# Tuning a minibinder against a DNA repair protein

The target is a DNA repair protein, or possibly one domain of it.

Target sequence: MMSQSLFQVTEIEITYRNPVRPKDRLNVSSPAEAYGILSFSWDYARIGLVEEFKILLMKGNSCIGVSGIASGGAALCPADPKIVFATALKANASSIILAHNHPSGNSRPSDADKAMTQKFFDAGKLLDIAVLDHIILATDNYFSFADEGLMPIGYQKLHPG

Starting minibinder: MGRDNVAAIGVENIEEVKEHLKEIFKDASPEEIREVIKNAEFKDIKGYFFLGMNVGEFLYVFFIKEEESFRELKKIFEELR

In silico complex, binder last:
């Protein structure tokens, strides 16, 4: 069969909707503000049971949305960089904040979390989509890589403290 | 609340919240408004004051800068429940 049809590719629809006028959108100026938005996006009935990975999408200093990327078991929540940055490009985001939860209730990052943050940060530098922070959520607390000085060298500040 | 269709709004005070609520609720029935108010969540996160509401397909998150406005609005919502 000749591959003269690529119908699956040509039928992909990319959409973005935000009911909030640009002037009314929340400026995210601190990790606490990012966490505040993210905390409403998480289902707290499941935050202690299932790992989810999401991104907070930014245009300039404004939050333009949250997107769920992956959901899995407690040991594996692989977030595919291709999906993350495709989502960010689709939304026309200038930067993103990474987020995932620890069902254990301990928001401290693992070595795997640190390695993942570095990988996304490097990919973001290539695409000019800055990774500003990585927020780890637990039931009643959070950890910010930016607040704790764990973001890779050269990251774009969410806001200087 | 557990949604990804998040609309985040920054406001100074209760008057600005009320202006946004007029637009958000303009086509809502009284019963729909009561259900939204019943399920609304107020959060104080390190002195940052947030109100979350599911309305239609969106999760609206208000960041309310004025603490007195946050407390007043929370009291109003609790009385309407």
């Amino acid at each position: 069969m000749m591959s003269q049809s690529l119908f699956q590719v040509t039928e992909i629809e990319i959409t973005y909707r935000n009911p909030v006028r640009p002037k009314d959108r929340l400026n995210v100026s601190s990790p606490a503000e990012a966490y505040g938005i993210l905390s409403f996006s998480w289902d707290y009935a499941r935050i202690g049971l299932v790992e989810e990975f999401k991104i907070l999408l930014m245009k300039g200093n404004s939050c333009i949305g949250v997107s769920g990327i992956a959901s899995g078991g407690a040991a594996l929540c692989p977030a595919d960089p291709k999906i993350v940055f495709a989502t960010a490009l689709k939304a026309n985001a200038s930067s993103i904040i990474l987020a995932h939860n620890h069902p254990s209730g301990n928001s401290r990052p693992s070595d795997a979390d640190k390695a993942m943050t570095q990988k996304f940060f490097d990919a973001g530098k290539l695409l000019d989509i800055a990774v500003l922070d990585h927020i780890i959520l637990a039931t009643d607390n959070y950890f910010s890589f930016a607040d704790e000085g764990l973001m890779p060298i050269g990251y774009q500040k969410l806001h200087p403290g | 609340m557990g949604r990804d269709n998040v609309a985040a709004i920054g406001v100074e005070n209760i008057e600005e919240v009320k202006e946004h609520l007029k637009e958000i609720f303009k086509d809502a029935s009284p019963e729909e408004i009561r259900e939204v108010i019943k399920n609304a969540e107020f959060k104080d996160i390190k002195g940052y004051f947030f109100l979350g509401m599911n309305v239609g397909e969106f999760l609206y998150v208000f960041f309310i800068k004025e603490e007195e406005s946050f407390r007043e609005l929370k009291k109003i919502f609790e009385e309407l429940r």

None of these binders has been made or tested, so every structure and outcome is a prediction.

## 1. What does A8S+F50Y do to the starting design?

This mutant is expected to be a weaker binder. The binder's A8, on its first strand, nestles against target L26, I37 and C63. Serine keeps the backbone hydrogen bond to L26 but loses that packing, perhaps because a hydroxyl suits nonpolar surroundings poorly. Binder Y50 gains a hydrogen bond to the backbone of target A32 but gives up target E33. The starting design remains the incumbent.

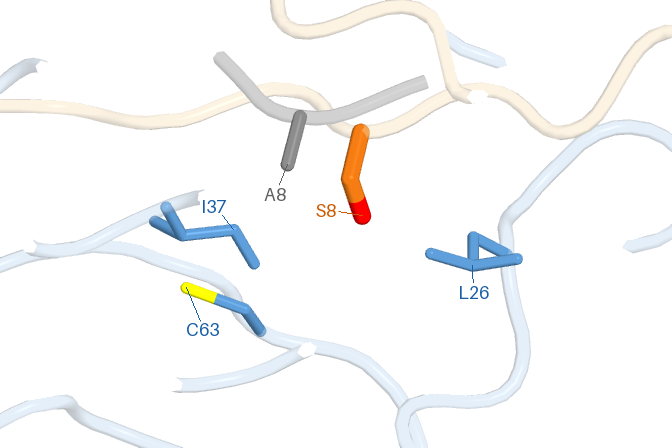
A8S beside target L26, I37 and C63, with the old side chain gray, the new one orange and target residues blue. Each close-up shows one of several predicted models, with close polar atoms joined by dashes; a bond that most other predictions lack is treated as absent in the text.

## 2. How does E41M+F58Q+Y60H fare?

These swaps are predicted to weaken binding and are dropped. On the binder's fourth strand, F58 rests on target R17 and P19, and Y60 also meets P19. Glutamine only grazes the proline, and histidine finds no lasting contact. Large aromatic rings stack well on proline, so their loss is a plausible cause. Binder M41 touches target F40, as the glutamate did.

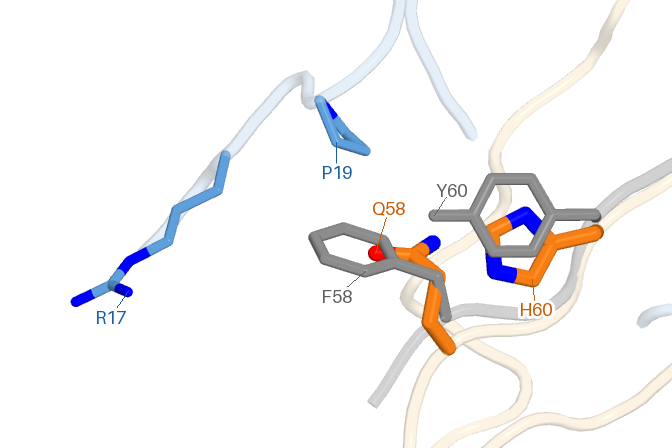
F58Q and Y60H near target R17 and P19.

## 3. What comes of H20N+E41I+F58K?

A much weaker binder is expected, so the incumbent stays. The binder shifts, and its first helix loses the contact between H20 and target D24. Binder I41 still meets target F40, but K58 hardly reaches target P19. Lysine lacks a ring and may also be repelled by target R17, though no swap can be blamed alone.

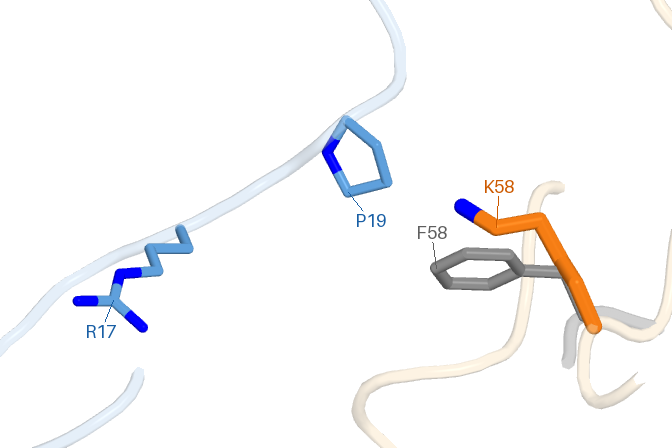
F58K near target R17 and P19.

## 4. What happens with A8V+Y48N?

Predicted binding is about the same, and neither swap is kept. Binder V8 preserves the packing on target L26, I37 and C63, though not the backbone bond to L26. Binder N48 scarcely touches target A32 and E33, where the tyrosine lay. Either both changes are tolerated or their effects cancel.

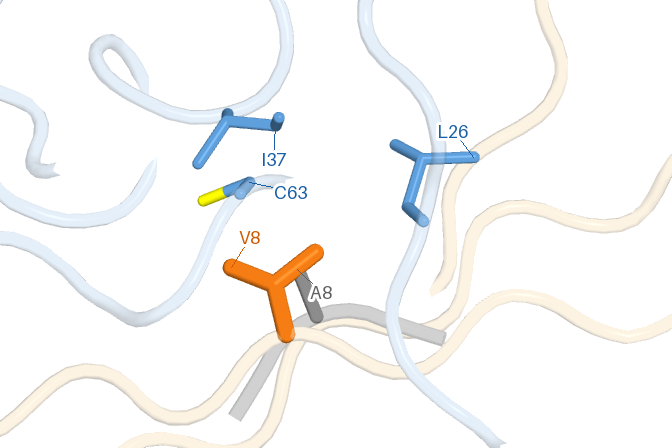
A8V beside target L26, I37 and C63.

## 5. Where does R3D+I45Y lead?

This pair is predicted to strengthen binding greatly, and the mutant becomes the incumbent. The binder settles into a different pose. In its N-terminal loop, R3 had bonded through its backbone to target S41, whereas D3 hydrogen-bonds to target S67. On its second strand, I45 lay on target Y35 and G36, while the longer tyrosine reaches Y35, N141 and Y142.

Binder D4 trades its salt bridge with target K54 for a backbone bond to target V66. The gain may come from this rearrangement as a whole.

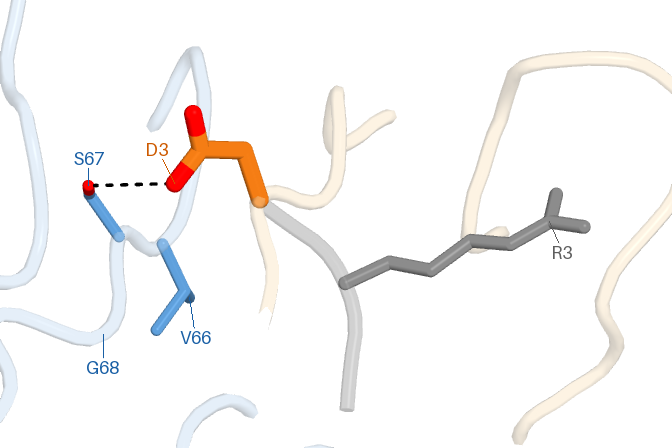
R3D near target V66, S67 and G68, with the old binder laid onto the new pose.

## 6. What does M1L+Y45I+F58Y change?

Little changes in predicted binding, and the incumbent stands. Binder M1 lay along target G68 to S71, while leucine touches target A91 instead. Binder I45 keeps only target Y35. Binder Y58 retains target P19, adds packing on Y16 and R17, and hydrogen-bonds to the R17 backbone. Those gains may offset the losses.

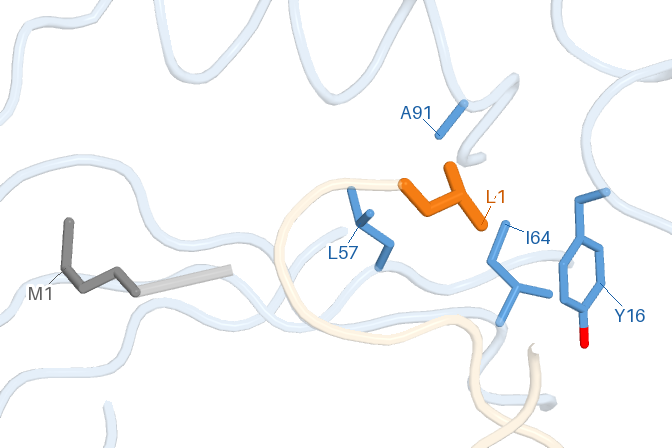
M1L with target Y16, L57, I64 and A91, the old binder laid onto the new pose.

## 7. How does D3T+V6S compare?

The mutant is expected to be a weaker binder and is set aside. Binder T3 preserves the hydrogen bond to target S67. On the first strand, however, V6 had packed against target I37, C63 and G65, and serine loses these contacts while gaining a backbone hydrogen bond to target Y16. Removing nonpolar bulk from this patch is the likelier cost.

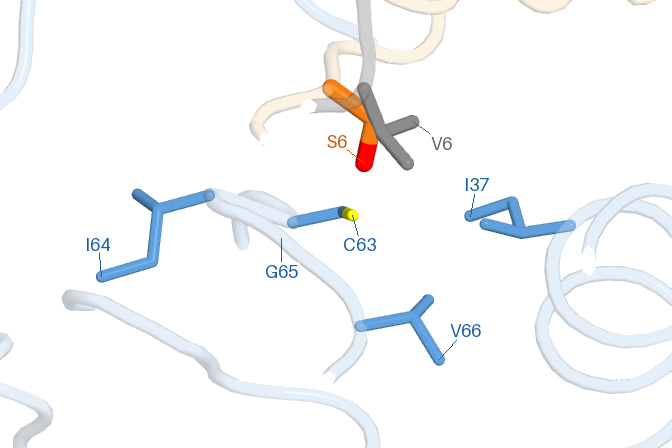
V6S beside target I37 and C63 through V66.

## 8. What is the effect of M1L+I14A+F58Y?

Binding is predicted to hold roughly level, leaving the incumbent in place. Binder L1 only brushes target G68, and position 14, in the first helix, has no stable target contact before or after. Binder Y58 again bonds to the backbone of target R17 and keeps its ring on target P19.

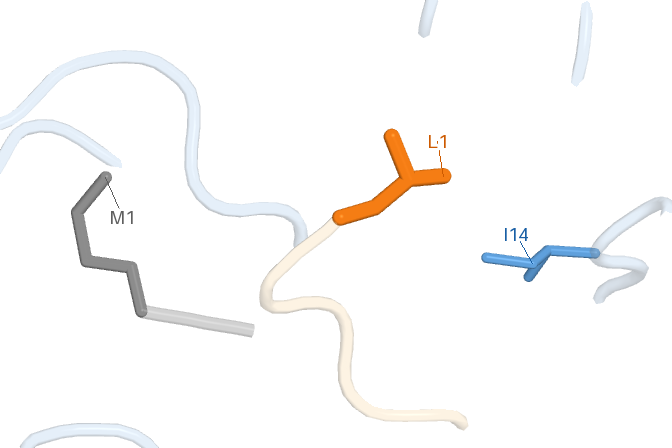
M1L with target I14, the old binder laid onto the new pose.

## 9. What follows from V11A+Y45I+F58Y?

This mutant is expected to bind about as well as the incumbent and is not adopted. Binder position 11 makes no lasting target contact either way. Binder I45 gives up target N141 and Y142, while Y58 packs on target Y16 and P19 and bonds to the R17 backbone. Tyrosine at 45 thus seems dispensable, at least alongside F58Y.

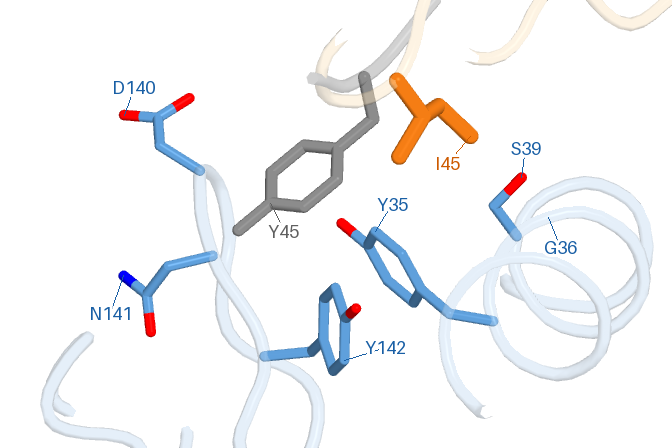
Y45I near target Y35, G36, S39, D140, N141 and Y142.

## 10. How does G52I+F63M turn out?

The swaps are predicted to weaken binding sharply and are discarded. No reliable bound arrangement emerges, so new contacts cannot be read. In the incumbent, G52 on the third strand just grazes target F40, and F63 covers target L26, E33, G36 and I37. Isoleucine may not fit where glycine sat, but the two swaps cannot be separated.

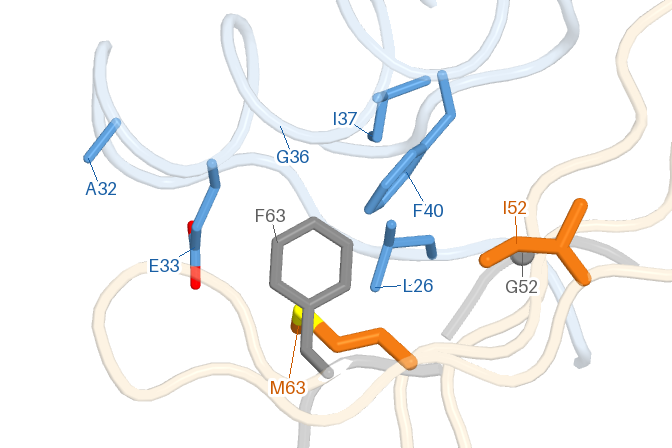
F63M and G52I with target L26, A32, E33, G36, I37 and F40.

## 11. What does A8W+G52M bring?

A far weaker binder is expected, again without a trustworthy pose, and the incumbent remains. Binder A8 had sat against target L26, and G52 next to target F40. Both swaps add considerable bulk, so crowding is a reasonable guess at either site.

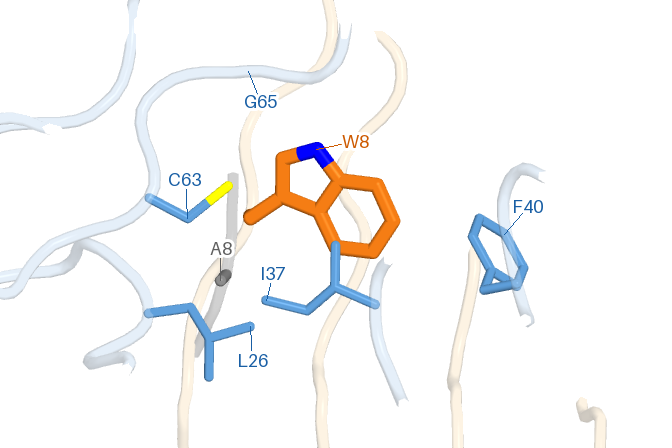
A8W with target L26, I37, F40, C63 and G65.

## 12. What happens with D3K+Y45I+F63G?

The mutant is expected to be a much stronger binder and takes over as the incumbent. The pose shifts and several starting contacts return. Binder K3 leaves target S67 to bond through its backbone with target S41, binder M1 and G2 engage target F40, and binder D4 regains its salt bridge to target K54. Binder I45 exchanges target N141 and Y142 for A32 while keeping Y35.

Binder G63 loses nearly all of the phenylalanine's packing, only skimming target L26. Removing the ring might let the surfaces settle together, but the contacts alone do not explain so large a gain.

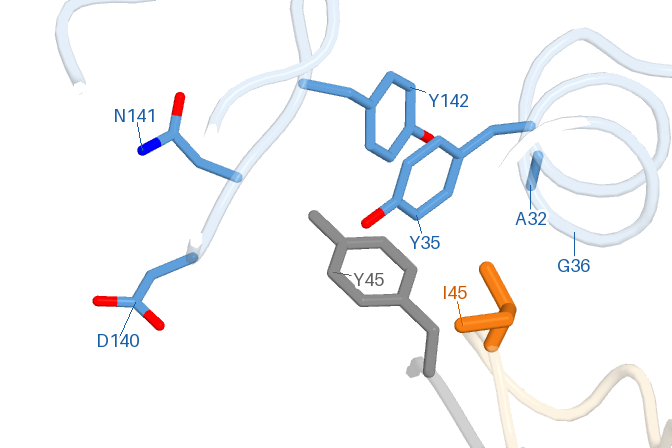
Y45I near target A32, Y35, G36, D140, N141 and Y142.

## 13. How does I45M+F58Y fare?

Weaker binding is predicted, and both swaps are left behind. Binder M45 lies on target Y35 and G36 rather than A32 and Y35, and the neighbouring binder K46 stops packing on target Y142. Binder Y58 keeps target P19 but loses R17. Either change could contribute.

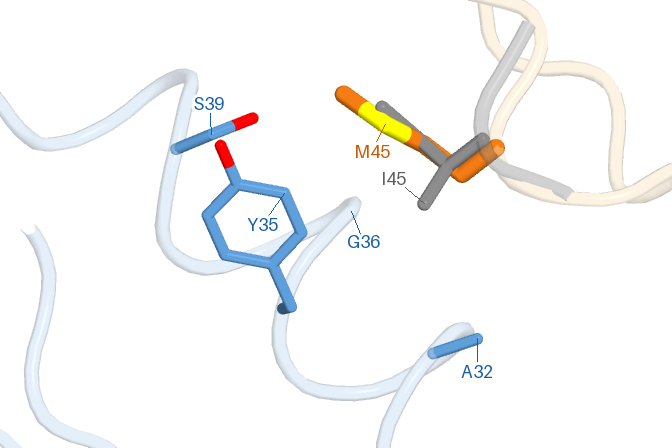
I45M near target A32, Y35, G36 and S39.

## 14. Where does K43F+L59W lead?

This pair is predicted to weaken binding substantially, so the incumbent holds. On the second strand, binder K43 hydrogen-bonds to both the side chain and backbone of target S39. Phenylalanine can do neither, although it packs on target Y35, G36 and F40. Binder W59 adds a hydrogen bond to the F40 backbone, yet binder M1 and G2 lose their hold on that residue. The larger rings may displace the N-terminal loop.

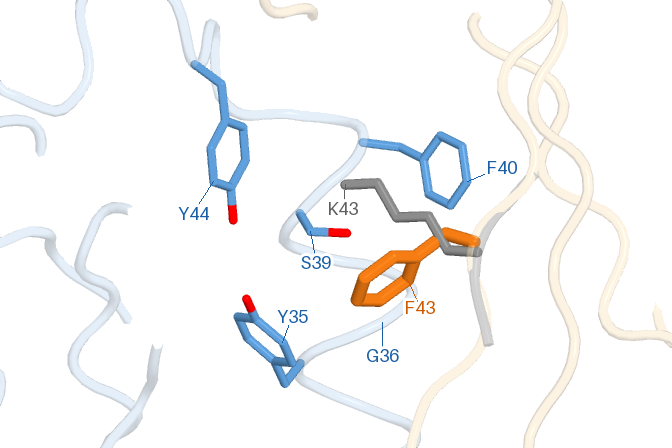
K43F near target Y35, G36, S39, F40 and Y44.

## 15. What does M1L+P30K+F58Y do?

No real change in binding is predicted, and the incumbent is retained. Binder L1 replaces methionine's packing on target F40 with a backbone bond. Position 30, in the second helix, has no steady target contact, and binder Y58 keeps target P19 while losing R17. Since F58Y appears here too, I45M is the likelier culprit in mutant 13.

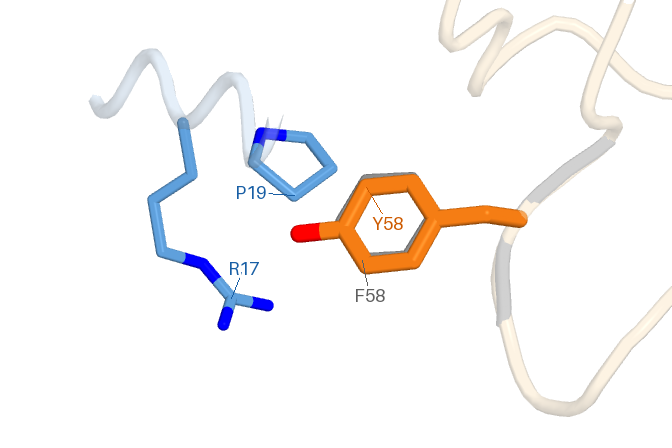
F58Y near target R17 and P19.

## The resulting design

Mutant 12 is the overall best and is expected to be a far stronger binder than the start. It differs only by R3K+F63G, since position 45 has returned to isoleucine.

Final sequence: MGKDNVAAIGVENIEEVKEHLKEIFKDASPEEIREVIKNAEFKDIKGYFFLGMNVGEFLYVFGIKEEESFRELKKIFEELR

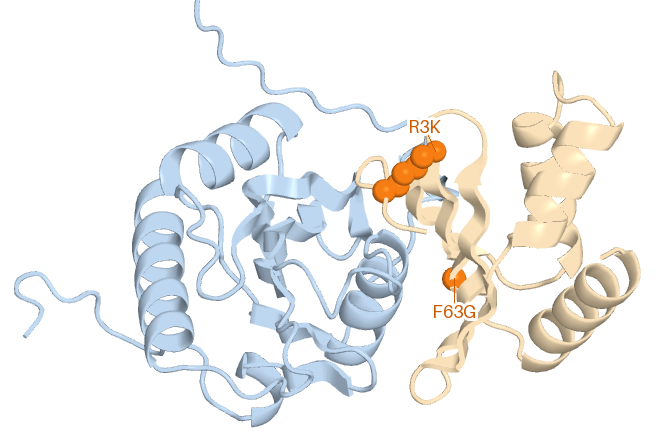
The final complex, with the target pale blue, the binder pale orange and side chains that differ from the start as orange spheres.

## What this target wants

The predictions favor a binder that surrounds target F40, here with M1, E41, K43, F50, L59 and V61. Backbone hydrogen bonds join binder G2 and K3 to target F40 and S41, and binder A8 and G10 to target L26 and D24. Binder D4 and E57 supply negative charges for target K54 and R17.

Among the side chains tried, the predictions favor compact nonpolar ones at binder positions 6 and 8, lysine at 43 to bond with target S39, isoleucine at 45 against target A32 and Y35, and an aromatic ring at 58 over target P19. They also favor glycine at 52, and lysine at 3 together with glycine at 63.

They disfavor mutants with serine at 6 or 8, glutamine or lysine at 58, methionine at 45, or added bulk at 52. Tryptophan at 8 and the pair of rings at 43 and 59 are also best avoided. Because every swap came with others, these preferences remain inferences.